# Designing a minibinder against MgrA

The target is the HTH-type transcriptional regulator MgrA, from Bacillota.

Target sequence: MPSIFDKYPYSLYIKVIAQRVREIIDQLLKEHGLNSSQAILLSHIHQSLEEQIEINRKFLEQTMALSGPSVTNLLNGLEKSGFITRSSNHTDGRNLRIDVTAKAKQYINGRSDAFSKSEELITQGMSDAEKAMFASLLTRAFENVEKQLLK

Starting binder sequence: MANRKMTGDEIDAYLIALSYATHRKKPPAYTEMIRKLARKYLKKYPDNEYLQFVAKFMLYLSERQ

This is the structural model for those sequences.
């Protein structure tokens, strides 16, 4: 009877590679005084401010699907570490305006080398043609798995 | 051109897309913010292949909600 499974341990490699890449990113963030949740929140804040959207706690809760206590904890940590400031809105004293600091801008501008190295690591030694094929095959694999999953 | 480095937008897009992809619950406001960001990347950065891939990834995930 024909076998549908191949000799290659595809999912084993994908899982281990994903874990190792996560470890590299987590260490990079730790060197900047951030954990992954804080870095994600800071990225949301930065992207929203780039669009000139006023940021407050309520906005972040709604657009990031985080609980109020979770957003509070992350914002407190970011403020304590000097990545954001919170100031009162003079017309609405209940919600504090959130802005990024010079430290946050330095992190955003300075993280490029480490993130670039992390992205290059997986495809090191591959030709441009091999990288393009790899990206295409990864996209197909991603779509196969997503199609199998129930909403 | 020298070896180019990831921009701040590219790294933000990476982190945001990863967070959305792995978040267990995706309420409509979260999904709509993701769609808005993805459409911005597609329109504003048509020549940035990295952002084009991430934006398409975001849109694909958002359509399965």
């Amino acid at each position: 009877m024909p076998s549908i499974f191949d000799k290659y341990p595809y999912s084993l490699y994908i899982k281990v590679i994903a874990q190792r890449v996560r470890e590299i990113i987590d260490q990079l963030l730790k060197e900047h005084g951030l954990n992954s949740s804080q870095a994600i929140l800071l990225s949301h804040i930065h992207q929203s401010l780039e669009e000139q959207i006023e940021i407050n706690r309520k906005f972040l809760e709604q657009t990031m699907a985080l609980s109020g206590p979770s957003v509070t904890n992350l914002l407190n940590g970011l403020e304590k570490s000097g990545f954001i400031t919170r100031s009162s809105n003079h017309t609405d004293g209940r919600n504090l305006r959130i802005d990024v600091t010079a430290k946050a801008k330095q992190y955003i501008n300075g993280r490029s080398d480490a993130f670039s190295k992390s992205e290059e690591l997986i495809t090191q030694g591959m030709s441009d043609a091999e990288k393009a094929m790899f990206a295409s095959l990864l996209t197909r694999a991603f779509e196969n798995v997503e199609k199998q999953l129930l909403k | 051109m020298a070896n180019r480095k990831m921009t701040g937008d590219e790294i933000d897009a990476y982190l945001i897309a990863l967070s959305y992809a792995t978040h267990r619950k995706k309420p409509p406001a979260y999904t709509e913010m993701i769609r808005k960001l993805a459409r911005k990347y597609l329109k504003k950065y048509p020549d940035n292949e990295y952002l084009q891939f991430v934006a398409k990834f975001m849109l694909y995930l958002s359509e399965r909600q």

All structures and binding outcomes here are computed predictions, and none has been checked by experiment.

## Binder helices 2 and 3, facing target T63 and F142

The first mutant, M33S/L61A, leaves predicted binding essentially unchanged from the starting design. In binder helix 2, M33 lies against target H44 and T63. Serine no longer reaches H44, but it stays against T63 and hydrogen bonds to its backbone. In helix 3, alanine gives up the contact that L61 makes with target F142. The lost contacts may matter little, or the new bond may offset them. The starting design remains the current lead.

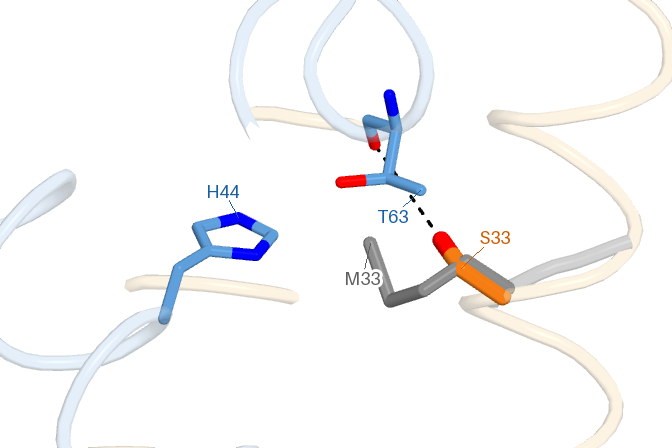
Binder M33S beside target H44 and T63, with the old side chain in gray, the new one in orange and target residues in blue. In every panel, a dashed line is a polar contact in that particular model; the text follows the consensus of the predictions, so the two can differ.

With F57L/E63M, both in helix 3, predicted binding is again about the same. Leucine takes over the phenylalanine's contact with target F142, suggesting that this hydrophobic contact does not require an aromatic ring. Binder position 63 has no lasting partner on the target as either glutamate or methionine. Neither replacement is kept.

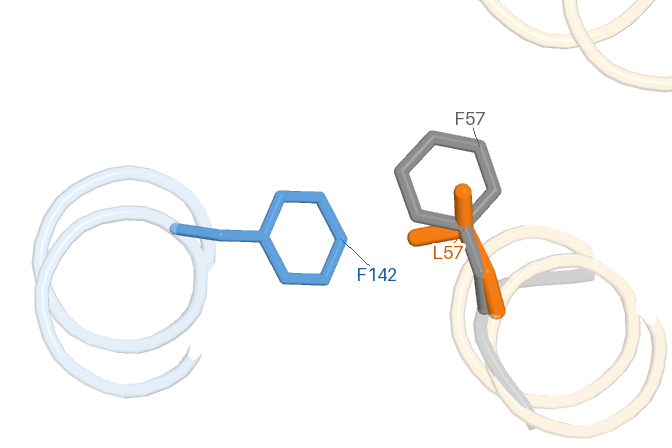
Binder F57L beside target F142.

Y14W/R64L brings neither a predicted gain nor a loss. In helix 1, Y14 only grazes the target, whereas tryptophan rests against target F115 and hydrogen bonds to E119. In helix 3, R64 forms a salt bridge with target E146 and hydrogen bonds near the target's C terminus; leucine exchanges these for contact with target L150. The effects could cancel or both be small, and the current lead stands.

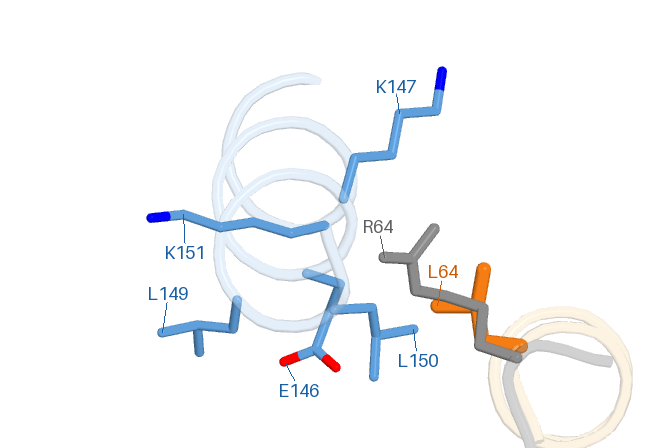
Binder R64L with target E146, K147, L149, L150 and K151.

## The binder's loops and neighbouring helices

K5E/H23Y reduces predicted binding. K5, in the binder's opening loop, forms a salt bridge with target D113, and glutamate puts a negative charge beside that acid. H23, in the loop after helix 1, hydrogen bonds to the backbone of target A65; tyrosine keeps the contact but loses the bond. Charge repulsion and the missing bond are both plausible causes, and the mutant is dropped.

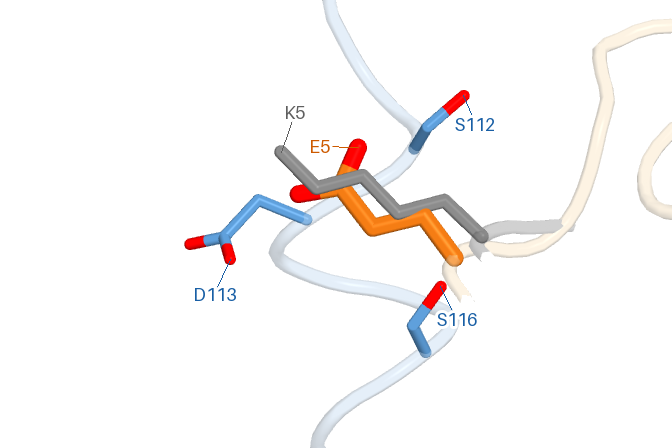
Binder K5E near target S112, D113 and S116.

Predicted binding holds level with Y14V/M33T. Valine removes the glancing contacts of binder Y14 with target V21, I25 and E119. Threonine at binder position 33, like serine before it, touches target T63 but not H44. Shortening these side chains appears to cost little and offer little, so neither change is carried forward.

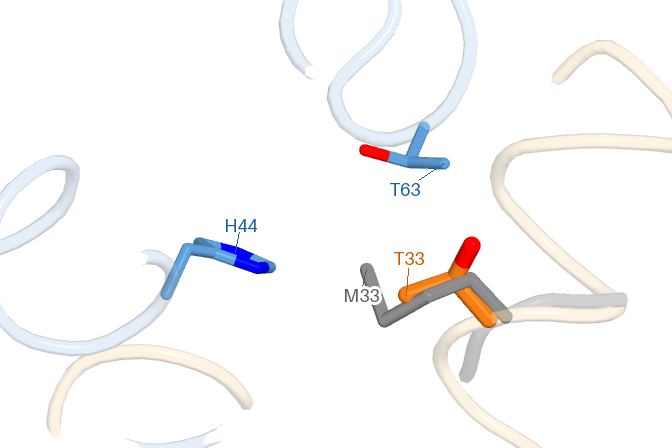
Binder M33T beside target H44 and T63.

The mutant I11V/F53Y also leaves predicted binding unchanged. In helix 1, valine preserves the contacts of I11 with target R111 and F115, as suits a similar branched hydrophobic residue. In helix 3, F53 only brushes target T139, and tyrosine finds no lasting partner. The current lead stays as it is.

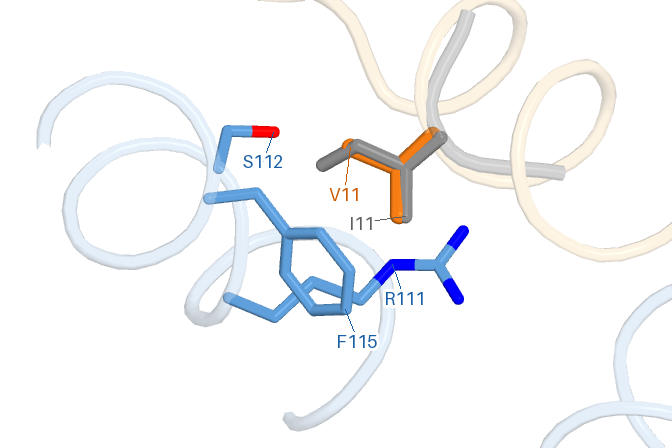
Binder I11V with target R111, S112 and F115.

A29Y/L61Y gives a predicted loss. Binder Y61 keeps the leucine's contact with target F142 and adds a hydrogen bond to E146, which looks favorable. Near the start of helix 2, however, Y29 still only skims the target around Q62. Its binder neighbours P27 and Y30 lose target A65, and Y30 also leaves target M64 while gaining H44. Disruption of this patch may outweigh the new bond, although neither replacement is tested alone.

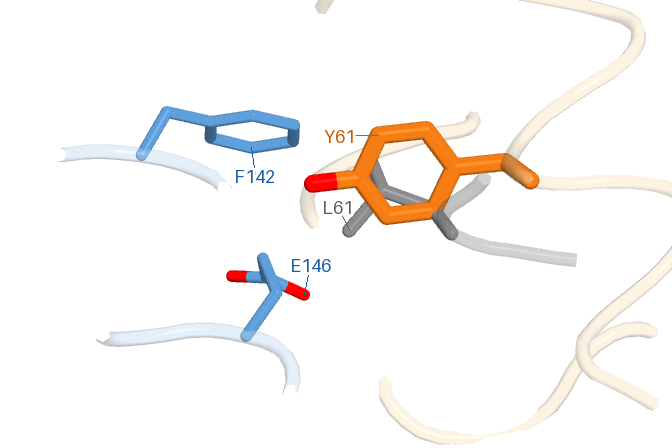
Binder L61Y beside target F142 and E146.

For M6Y/S19I, predicted binding is sharply reduced. Binder M6 lies across target F115, S116 and E119 while its backbone hydrogen bonds to S112 and S116; tyrosine retains only contact with S116. Late in helix 1, the small S19 sits against target I40, and isoleucine reaches S36 as well. The binder settles differently, and its D12 loses a hydrogen bond to target H46. Extra bulk at either site may unseat helix 1.

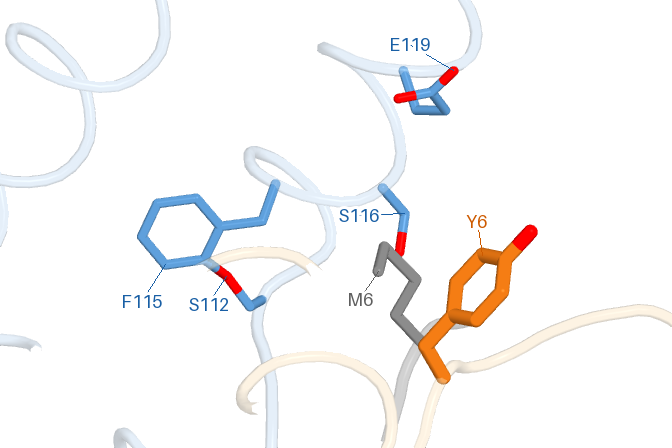
Binder M6Y with target S112, F115, S116 and E119.

## The surface around target Q47 and F115

I11R/D12Q, in helix 1, lowers predicted binding. Binder D12 hydrogen bonds to target S43, H46 and Q47 and forms a salt bridge with R111. Of these polar links, neutral glutamine keeps only the one to S43. Binder R11 finds the backbone of target Y107, I108 and G110, but binder G8 and D9 lose their own hydrogen bonds. The new bonds apparently fail to make up for the network around the aspartate.

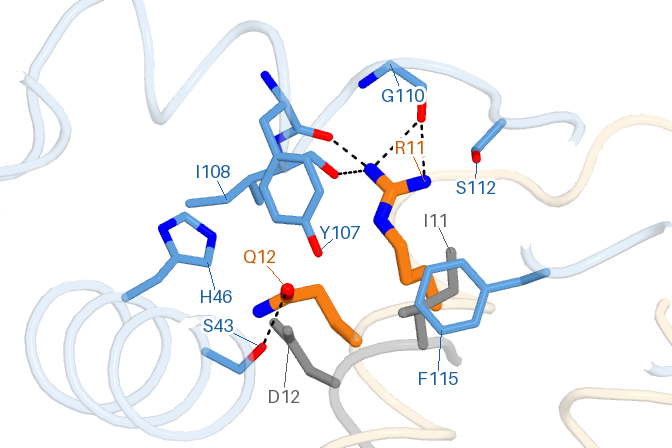
Binder I11R/D12Q among target S43, H46, Y107, I108, G110, S112 and F115.

A predicted loss also follows L15V/Y30K. In helix 1, L15 touches target A39 and F115, while valine touches I40 and F115. In helix 2, Y30 spreads over target T63, M64 and A65, and lysine lets go of M64. A flexible, charged side chain probably covers this uncharged patch less well than a ring, but the shorter residue at binder position 15 may contribute too.

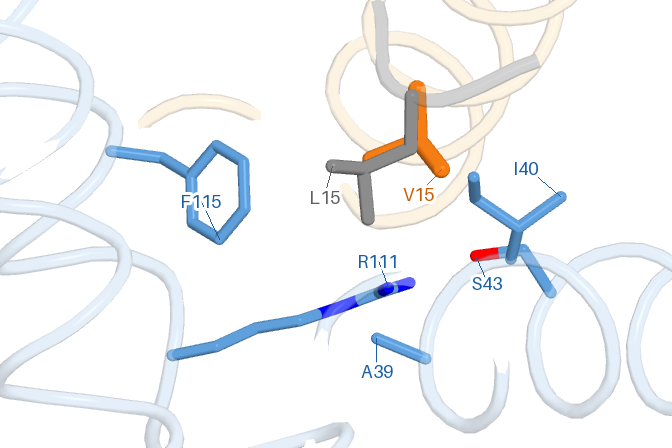
Binder L15V with target A39, I40, S43, R111 and F115.

Predicted binding falls with D9N/K40E. In helix 1, asparagine preserves the hydrogen bond from D9 to target Q47. In helix 2, K40 bonds to that same glutamine and forms a salt bridge with target E51. Glutamate loses both links and sets one acid against another, making the charge reversal the likelier cause.

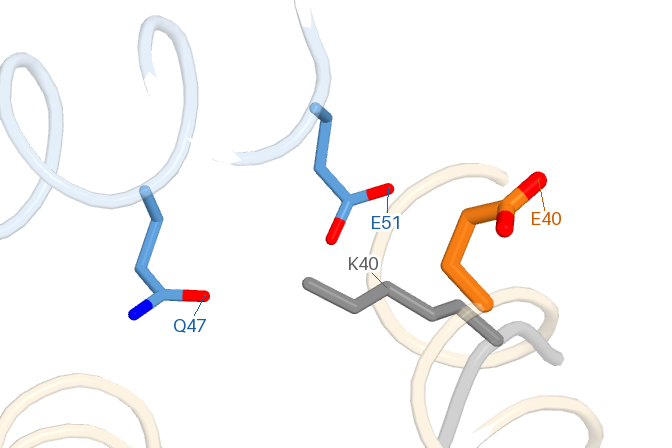
Binder K40E beside target Q47 and E51.

L15R/Q65N reduces predicted binding as well. Arginine keeps the leucine's contact with target F115 and hydrogen bonds to S36, but leaves A39. At the binder's C terminus, asparagine loses the backbone hydrogen bond that Q65 makes to target K151. Placing a charge in largely hydrophobic surroundings may cost more than the new bonds return, though the terminal change cannot be excluded. The starting design is still the current lead.

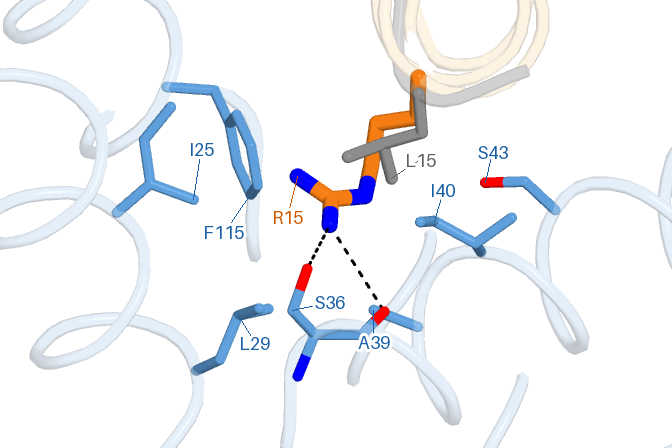
Binder L15R among target I25, L29, S36, A39, I40, S43 and F115.

## Binder position 11, the H23 loop and helix 2

I11L/K36F improves predicted binding. Leucine stays against target F115 but gives up R111. In helix 2, K36 has no stable partner, whereas phenylalanine lies against target E51 and I53. Nearby, binder A29 meets target Q62, and the backbone of binder Y30 hydrogen bonds to that of Q62. The ring plausibly extends the interface by covering I53 and the nonpolar part of E51, although its effect is not isolated. This mutant becomes the current lead.

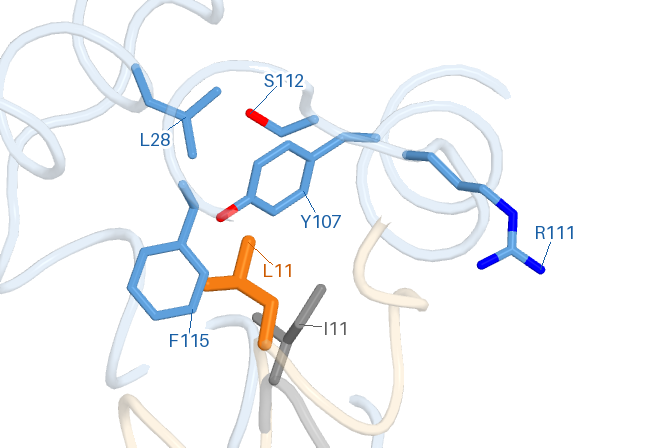
Binder I11L with target L28, Y107, R111, S112 and F115.

Against this new lead, L11V/H23G produces a large predicted loss. Valine touches target R111 and S112 in addition to F115, while glycine loses both the histidine's contact and its hydrogen bond with target A65. The binder moves, breaking the bonds from its D9 to target Q47 and from its D12 to target H46. Because valine at position 11 is tolerated in I11V/F53Y, suspicion falls on the glycine, which may also loosen the loop.

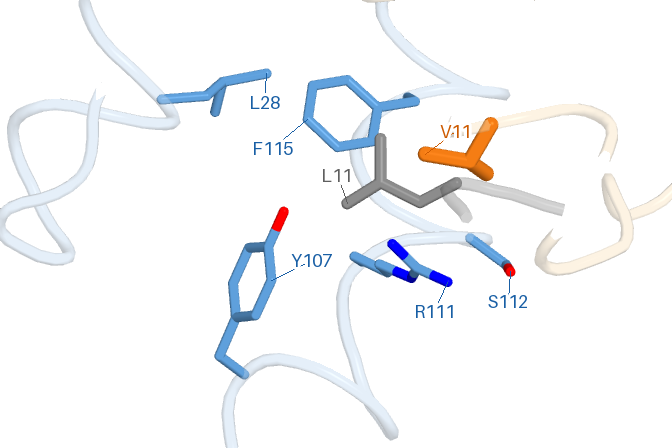
Binder L11V with target L28, Y107, R111, S112 and F115.

With H23L/Y50I, predicted binding is greatly reduced. Leucine still touches target A65, but its side chain cannot hydrogen bond to the backbone there. Binder Y30 also loses its links to target Q62 and A65. In helix 3, isoleucine removes only the faint contacts of Y50 with target F115 and E119. Tyrosine, glycine and leucine at binder position 23 all lose the same bond and all accompany losses, which suggests that it matters, even though each comes with another replacement.

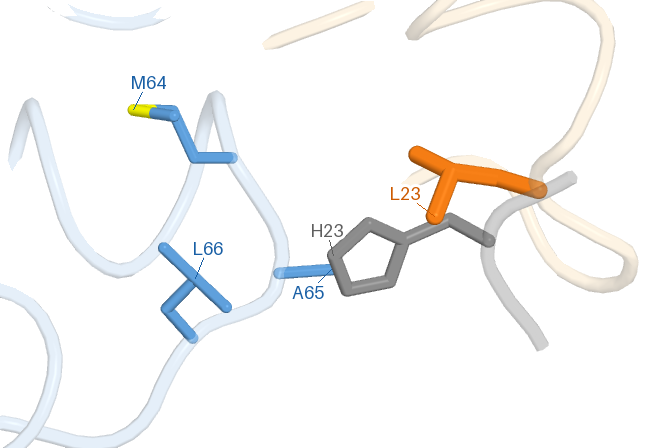
Binder H23L beside target M64, A65 and L66.

L11I/M33Y yields a predicted gain. Isoleucine restores the original residue at binder position 11, along with its contact to target R111. In the current lead, binder M33 touches target H44, F59 and T63. Tyrosine keeps these contacts and adds hydrogen bonds to target S48 and the backbone of H44. A ring tipped with a hydroxyl seems to suit this partly aromatic, partly polar site, reaching partners that serine and threonine do not. Both replacements may contribute, and both pass into the current lead alongside F36.

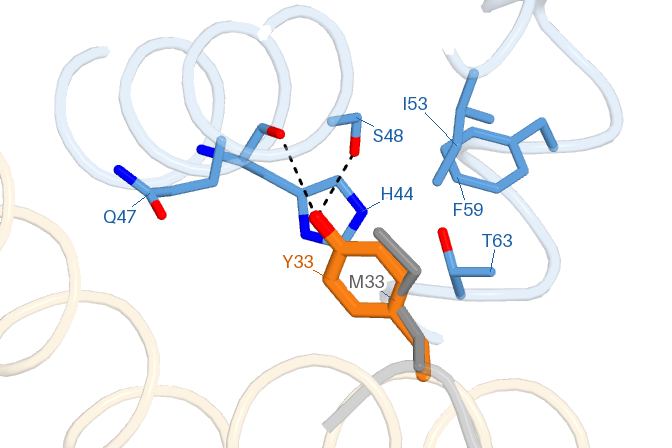
Binder M33Y among target H44, Q47, S48, I53, F59 and T63.

## The ends of binder helices 1 and 2

Predicted binding drops steeply with K5Y/S19L. Tyrosine forfeits the salt bridge to target D113 and only skims S112 and S116. Where serine touches just target I40, leucine also meets R22, L29 and S36. The binder is repositioned, however, and its M6 leaves target F115 and E119. As with S19I, a larger residue at position 19 accompanies a displaced binder, suggesting limited room there, although both mutants also alter the opening loop.

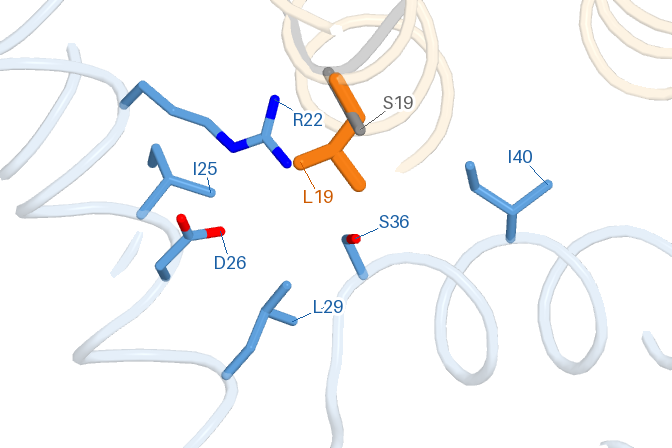
Binder S19L near target R22, I25, D26, L29, S36 and I40, with the old binder superimposed on the new pose.

G8Y/F57Y strongly reduces predicted binding. At the start of helix 1, tyrosine keeps the glycine's backbone hydrogen bond to target R111 and adds contacts with H46 and I108. Meanwhile, binder K5 loses its packing against target D113, and binder M6 loses target E119. In helix 3, Y57 meets target F142 just as F57 does. Crowding at position 8 may disturb the adjacent loop, but the contacts do not fully explain so large a loss.

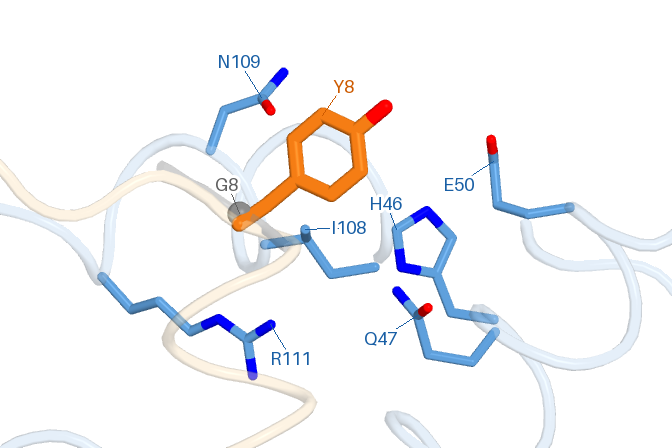
Binder G8Y among target H46, Q47, E50, I108, N109 and R111.

For A29F/Y41E, the result is a large predicted loss. Phenylalanine broadens the alanine's contact with target Q62 to include F59 and T63. At the other end of helix 2, glutamate loses the hydrogen bond from Y41 to target Q47, and binder D9 and I16 lose hold of Q47 too. Disruption around this glutamine is a plausible cause. So is bulk at position 29, since both aromatic residues tried there accompany losses.

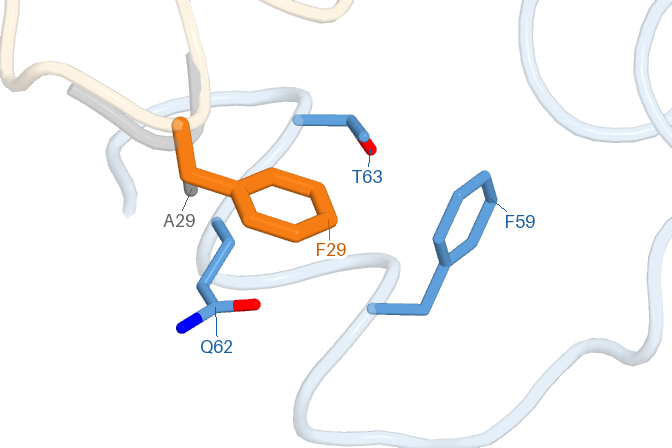
Binder A29F beside target F59, Q62 and T63.

## The interface as a whole

The best design is the lead produced by L11I/M33Y. With position 11 back to isoleucine, it differs from the start only by M33Y/K36F, and together these replacements greatly improve predicted binding.

Final binder sequence: MANRKMTGDEIDAYLIALSYATHRKKPPAYTEYIRFLARKYLKKYPDNEYLQFVAKFMLYLSERQ

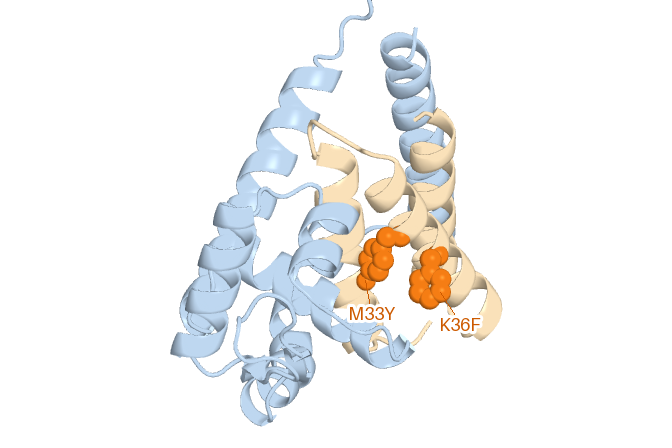
The final complex, with the target in pale blue, the binder in pale orange and the M33Y/K36F side chains as orange spheres.

Along helix 1, the predictions favor an aspartate at binder position 12 to engage target S43, H46, Q47 and R111. Around it, hydrophobic binder residues M6, I11 and L15 cover target F115, while binder I16 lies against target S43, H44 and Q47. In the following loop, the preference is for histidine at position 23, able to bond to the target backbone at A65.

On helix 2, the predictions favor aromatic side chains: binder Y30 over target T63 to A65, binder Y33 reaching target H44 and S48, binder F36 against target E51 and I53, and binder Y41 bonding to target Q47. Positive charges at binder positions 5 and 40 complement target D113 and E51, respectively. Helix 3 appears more tolerant, accepting smaller hydrophobic residues at positions 57, 61 and 64.

Because the replacements come in pairs, lessons about single positions remain inferences. Within that limit, the predictions favor keeping binder positions 8, 19 and 29 small, keeping acids away from 5, 40 and 41, and avoiding positive charge at 11, 15 and 30. Added contacts appear to help most when they extend the interface while leaving helix 1 seated and the hydrogen bonds to target Q47 and A65 intact.